User: The target is Arabidopsis hydroxyproline O-galactosyltransferase GALT6: NIMELPCGLTLGSHITVVGKPRAAHSEKDPKISMLKEGDEAVKVSQFKLELQGLKAVEGEEPPRILHLNPRLKGDWSGKPVIEQNTCYRMQWGSAQRCEGWRSRDDEETVDGQVKCEKWARDDSITSKEEESSKAASWWLSRLIGRSKKVTVEWPFPFTVDKLFVLTLSAGLEGYHVSVDGKHVTSFPYRTGFTLEDATGLTINGDIDVHSVFAG

The starting nanobody, numbered sequentially along its chain, is: QLQLQESGPGLVKPSETLSLTCTVSGGSISSGGYYWGWIRQPPGKGLEWIGHIDYSGSTYYNPSLENRVTISVDTSKNQFSLKLSSVTAADTAVYYCARSRYDSWNEVLFDYRGQGTLVTVSS

The two are predicted to dock like this:
Amino acid sequence: NIMELPCGLTLGSHITVVGKPRAAHSEKDPKISMLKEGDEAVKVSQFKLELQGLKAVEGEEPPRILHLNPRLKGDWSGKPVIEQNTCYRMQWGSAQRCEGWRSRDDEETVDGQVKCEKWARDDSITSKEEESSKAASWWLSRLIGRSKKVTVEWPFPFTVDKLFVLTLSAGLEGYHVSVDGKHVTSFPYRTGFTLEDATGLTINGDIDVHSVFAG
Amino acid sequence: QLQLQESGPGLVKPSETLSLTCTVSGGSISSGGYYWGWIRQPPGKGLEWIGHIDYSGSTYYNPSLENRVTISVDTSKNQFSLKLSSVTAADTAVYYCARSRYDSWNEVLFDYRGQGTLVTVSS
């Protein structure tokens, strides 16, 4: 669904989306999977929420000030991820990828919040990024007597067929996304876009949108 | 890192064929999963998609230009090309070559683009 923003956004504005992700479906050539010739089709579940801006030139599509793309299934990493970007004049900027573990990109903060929150990752899968992310293990190892206690972990913020409440808010330094009341990502404002330039919101993909409203 | 560089004549006479080549370095056209394409911007106007080609040679063209456009790929030289026939002054533009990851939403959006080359159609 599209929502128009005739006066754009201002500091402290927020938009709430209530939706439910759909189950994965087969795709023959899903680019997010980076398949090679001969690879089998993969199951994909993803959606995008995009904040539209002012056209650079009449006749062009509006830029995507924010492209928020949760990938529940089908990403090339084999894990659920959330990718964020801008698209201006048919060209993507540098993507911000939130993969559920610490990376140098998500150590930075936006308005005091991390760019990418952590979530529990499925798994028996061992990766070098996961081993590196376990550097936070100083508090886990400090918890030798608490190793039997559950550390604070939560699942990937979106679950197929489970209703979610997403809040997109405009802060001083960037956009902030919470799902079910818990911070998930923050996306710093990029050069050339102001809050007043936001003209609308679109939501597309493997999602049933139940409501969208501004507050 | 991937780089795309346009080359070809900057001046073309009316009714002749505009011909440009894009040389790709830092990556391979023969890898699947990408489209290789051309866009242009006439003076004072917005960007216009011309067309693209995949590694297998399948082509897709803007319907408004399709009867005059040929895009081809030479994987041995890691190059792809544009030919636009029967040009007029309306075809004066900055031409860019670009790479696109075609996503499941059937959008023509590029992750890499060349710096562009001006082609002027004038007698």

Expert: Every structure and binding effect here is a computed prediction, not a measurement.

User: What does E107→D in the nanobody's CDR3 do?

Expert: It is predicted to impair binding severely, so the start remains the incumbent. E107 forms salt bridges with target K48 and R64, and aspartate keeps them. Its shorter side chain may strain the loop to reach them, but the contacts alone don't explain the loss.

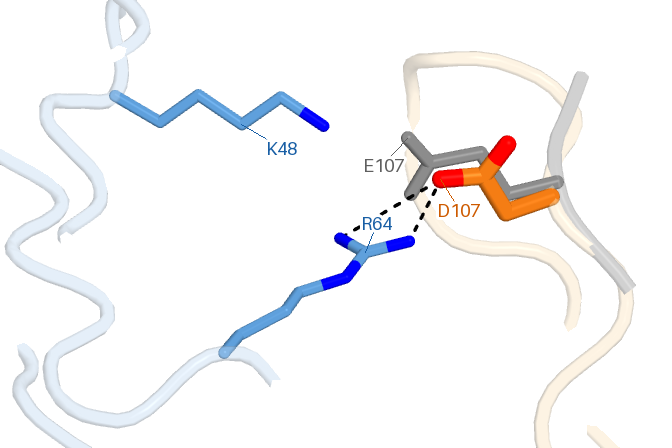
E107→D beside target K48 and R64, with the old side chain gray, the new one orange and target residues blue. The close-ups each come from a single predicted structure, whose polar contacts are dashed; the description keeps to bonds found in a majority of the models.

User: What about S100→G + Y102→E, also in CDR3?

Expert: This mutant is predicted to bind better and becomes the incumbent. Position 100 has no lasting target contact either way. Y102 lay against target K31, whereas glutamate only grazes K31, I32 and S33. Glycine may ease the loop's bend, or the acid may suit the nearby lysine.

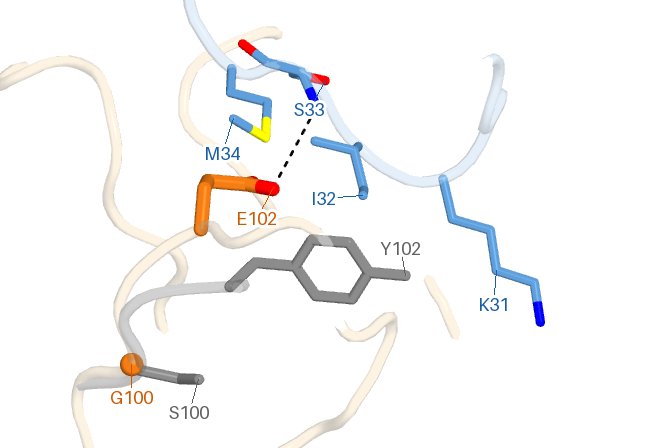
S100→G + Y102→E near target K31, I32 and S33, with the old binder overlaid on the new pose.

User: And G100→Q + E102→Y?

Expert: Binding is predicted to diminish sharply, and the incumbent stays. The mutant cannot be placed reliably, so its contacts are unknown. It differs from the start only by Q100, which suggests that a long side chain fits poorly there.

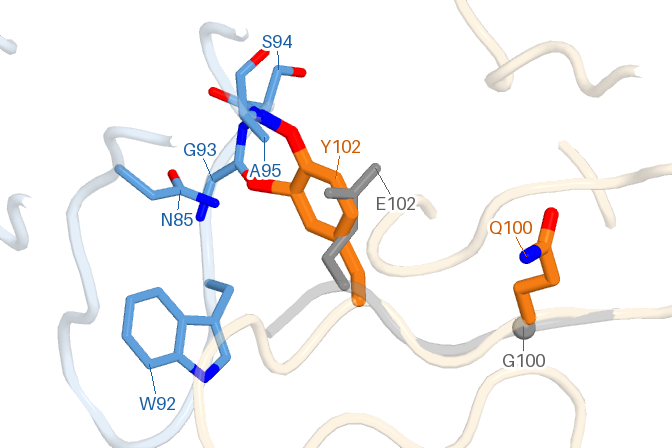
G100→Q + E102→Y near target N85, W92 and S94, with the old binder overlaid on the new pose.

User: How does G100→T + E102→Y fare?

Expert: It is predicted to bind worse and is dropped. Y102 rests against target P30, K31 and I32 and hydrogen-bonds to K31's backbone, but framework residues I39 and R113 lose target M90 and Q91, respectively. T100 doesn't engage the target, so its branched side chain may act by reshaping CDR3.

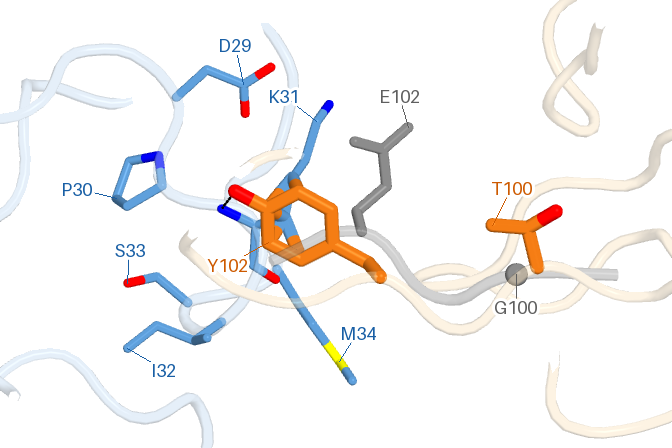
G100→T + E102→Y beside target P30, K31 and I32.

User: What happens with E102→Y + S104→E?

Expert: The pair is predicted to impair binding greatly and is discarded. S104 hydrogen-bonded to target Q46, and the mutant has no dependable pose to compare. A longer, charged side chain may be unwelcome at 104, though that edit isn't isolated.

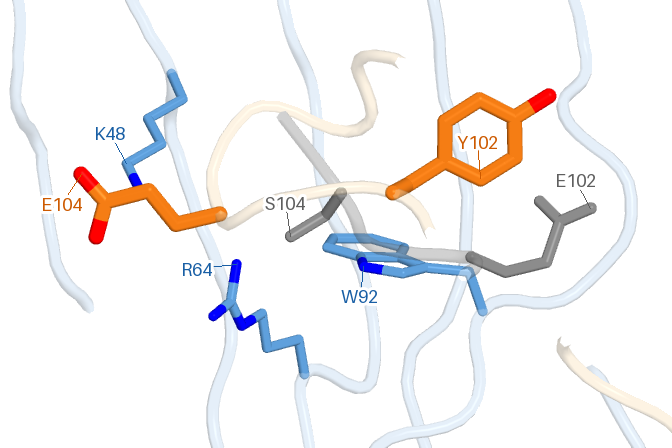
E102→Y + S104→E near target K48, R64 and W92, with the old binder overlaid on the new pose.

User: And H52→S + E102→Y?

Expert: This is predicted to improve binding slightly, and both edits carry forward. Position 52, in CDR2, has no steady contact before or after, while tyrosine settles against target K31, which glutamate only brushed. An aromatic ring along lysine's hydrocarbon stem could account for the small gain.

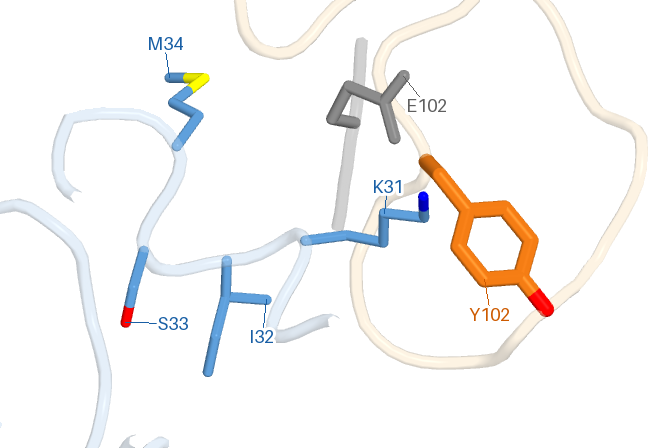
E102→Y beside target K31, I32, S33 and M34.

User: What does S52→H + G100→D do?

Expert: The mutant is predicted to bind far worse, so S52 and G100 stay. Neither position holds the target directly, yet the nanobody shifts and its I39 and W49 leave target M90. As with glutamine and threonine, the side chain at 100 may disturb a loop shape that glycine allows.

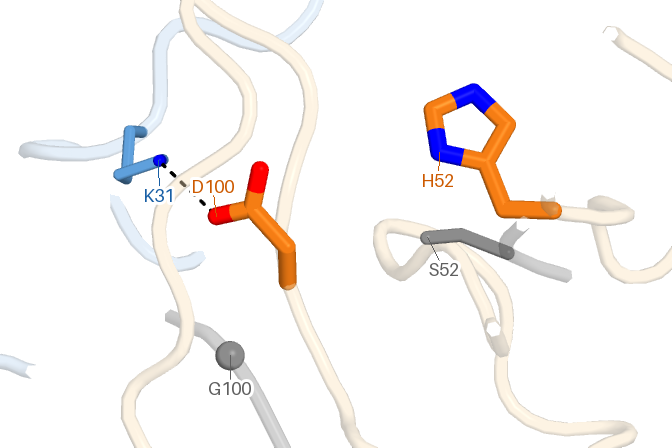
S52→H + G100→D, shown with target K31.

User: How about S52→H + D103→E + S104→P?

Expert: These are predicted to diminish binding and are set aside. D103 sat near the like-charged target E83, while E103 lies against target W92 and hydrogen-bonds to it. Proline, however, touches target Q46 without serine's hydrogen bond, and binder W49 and R113 lose target M90 and Q91. Those losses may outweigh the relieved repulsion.

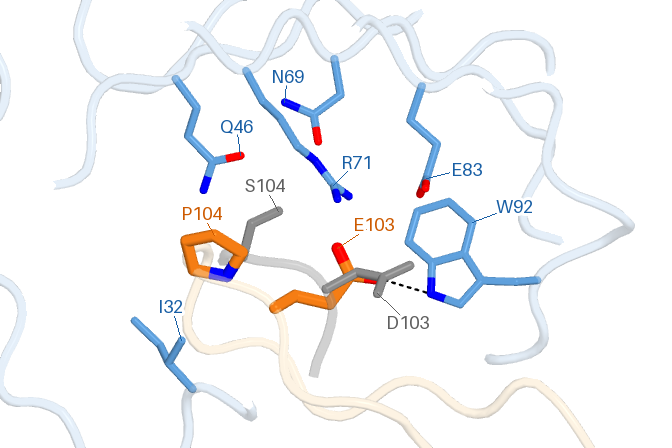
D103→E + S104→P among target Q46, E83 and W92.

User: And G32→R + G33→S + S52→H + S104→H?

Expert: The combination is predicted to boost binding and becomes the incumbent. In CDR1, R32 and S33 merely skim target M34, and H52 makes no stable contact. H104 trades serine's hydrogen bond to target Q46 for packing against E27, I32 and V44. A ring filling that patch is a plausible cause, but no single edit can take the credit.

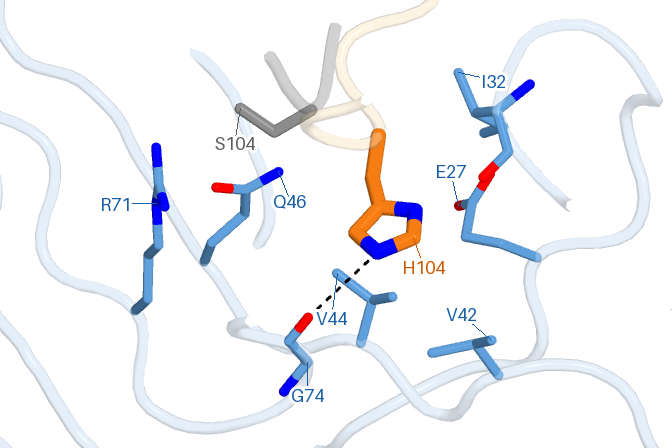
S104→H among target E27, I32, V44 and Q46.

User: What comes of Y55→M + W105→Y + E107→W?

Expert: It is predicted to bind much worse and is rejected, with no trustworthy pose. Y55, in CDR2, hardly reached target S33, but W105 nestled against Q46, F47, K48, N204 and G205, and E107 paired with K48 and R64. Shrinking that ring while replacing the acid with bulk probably disrupts the core of the interface.

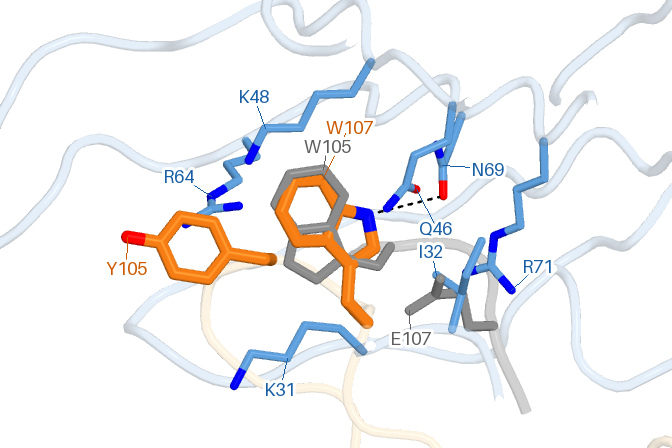
W105→Y + E107→W near target Q46, K48 and R64, with the old binder overlaid on the new pose.

User: What about Y55→K + H104→F?

Expert: This pair is predicted to impair binding, so the incumbent holds. F104 keeps target I32 and V44 and exchanges E27 for P30, Q46 and G74. K55 finds no partner, while binder Y60 and Y102 lose target K31 and I32, respectively. The added positive charge may sit poorly near that lysine-bearing target loop.

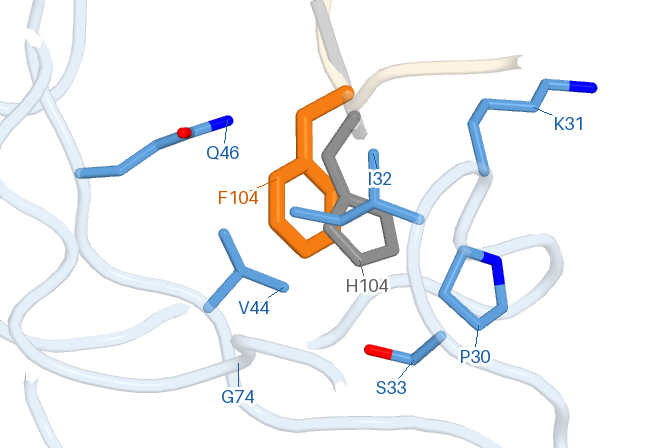
H104→F among target P30, I32, V44, Q46 and G74.

User: And Y102→R + N106→K?

Expert: Binding is predicted to diminish, and neither edit is kept. R102 hydrogen-bonds to the backbone of target P30, but gives up tyrosine's packing against K31 and I32 and brings a positive charge close to K31. K106 loses asparagine's faint touch on target D29 and K31, and binder H104 slips off I32 and V44. Repulsion and lost packing may both contribute.

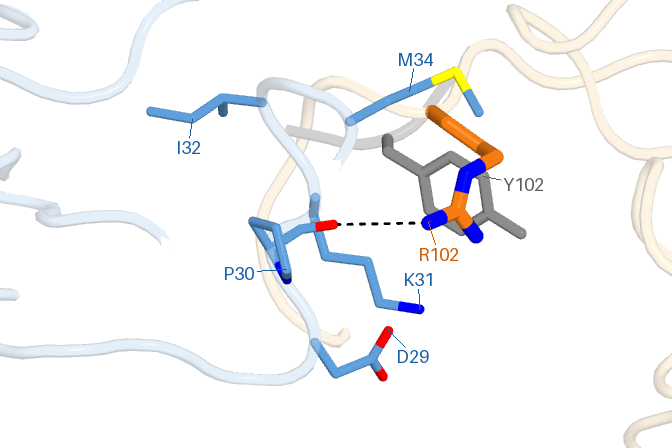
Y102→R beside target P30, K31 and I32.

User: How does H104→N + V108→I do?

Expert: It is predicted to bind worse and is dropped. Position 108 just grazes target M90 either way. N104 leans on target K31 instead of E27, I32 and V44, and binder Y60, Y102 and R113 also lose contacts. A small polar amide seems a poor substitute for a ring on this partly hydrophobic patch.

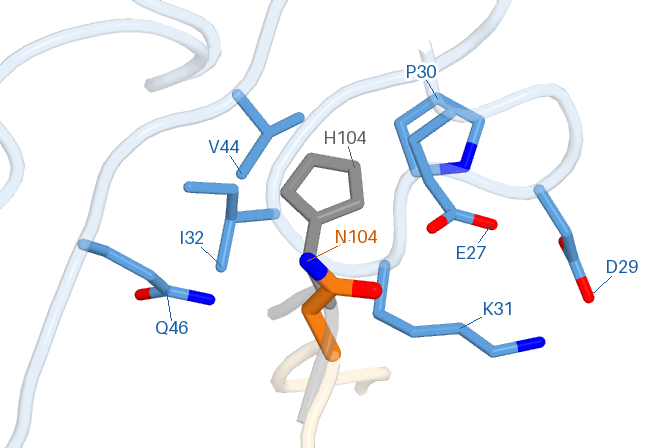
H104→N near target E27, K31, I32 and V44.

User: What about Y55→H + H104→F + N106→Q?

Expert: This mutant is predicted to improve binding and takes over as incumbent. F104 retains target E27, I32 and V44 and adds V42, a natural partner for a nonpolar ring. H55 has no steady contact, and Q106 only brushes target E27 and D29. Since F104 also appeared in the losing mutant with K55, its value apparently depends on the accompanying edits.

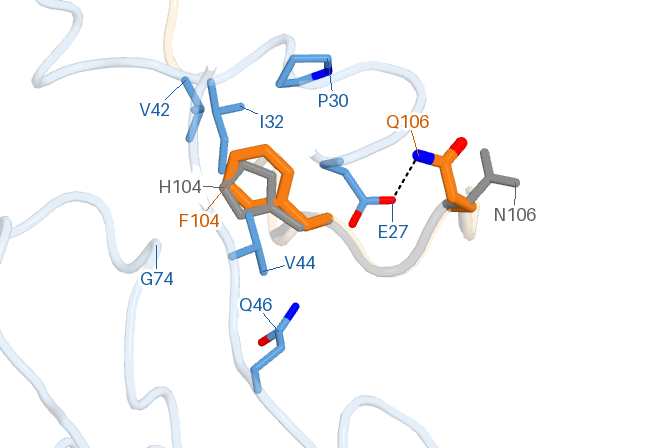
H104→F + N106→Q among target E27, I32, V42 and V44.

User: And R32→M?

Expert: It is predicted to diminish binding, so R32 stays. Neither side chain holds the target, but CDR3 rearranges. Its backbone gains hydrogen bonds to target K31 and I32, while R101 leaves target W76, Y102 stops packing against I32, and D103 loses its backbone bond to Q46. The effect therefore looks indirect.

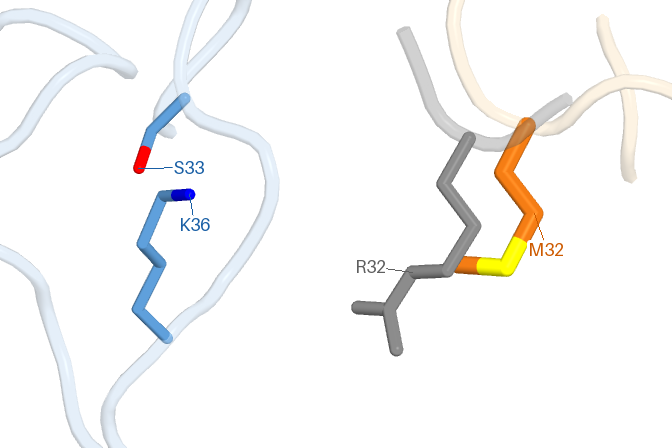
R32→M, shown with target S33 and K36.

User: What does Y102→W do?

Expert: It is predicted to leave binding about unchanged, and Y102 is retained. Tryptophan covers target K31 and I32 as tyrosine did and adds D29, while binder S58 and Y60 gain hydrogen bonds. Tyrosine may already supply the aromatic surface this loop can use.

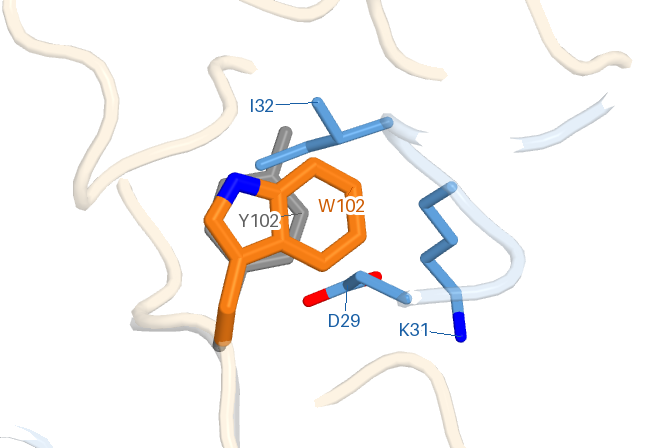
Y102→W beside target D29, K31 and I32.

User: Which design is best overall?

Expert: The incumbent, carrying G32→R + G33→S + Y55→H + S100→G + S104→F + N106→Q, is predicted to bind far better than the start, with a confidently modelled interface: QLQLQESGPGLVKPSETLSLTCTVSGGSISSRSYYWGWIRQPPGKGLEWIGHIDHSGSTYYNPSLENRVTISVDTSKNQFSLKLSSVTAADTAVYYCARGRYDFWQEVLFDYRGQGTLVTVSS

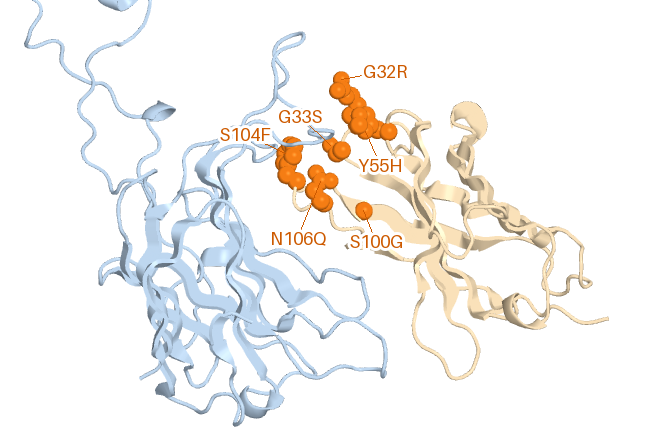
The whole final complex, with the target pale blue, the binder pale orange and side chains that differ from the start as orange spheres.

User: What does this target want from a binder?

Expert: The predictions favor an interface carried by CDR3. Glutamate at 107 pairs with target K48 and R64, and tryptophan at 105 lies across the target's strands, hydrogen-bonding to Q46 and N69. A ring at 104 covers target I32 and V44, and tyrosine or tryptophan at 102 meets K31 and I32.

Among unedited positions, L109 sits against target C87, M90 and W92, and F110 makes backbone hydrogen bonds with M90 and W92. Framework I39 and W49 also rest on target M90.

Away from direct contact, the predictions favor glycine at 100 and arginine over methionine at 32. They disfavor shortening E107 and, judging from combined edits, replacing W105 and E107 together, larger residues at 100, glutamate, proline or asparagine at 104, and positive charge at 55, 102 or 106.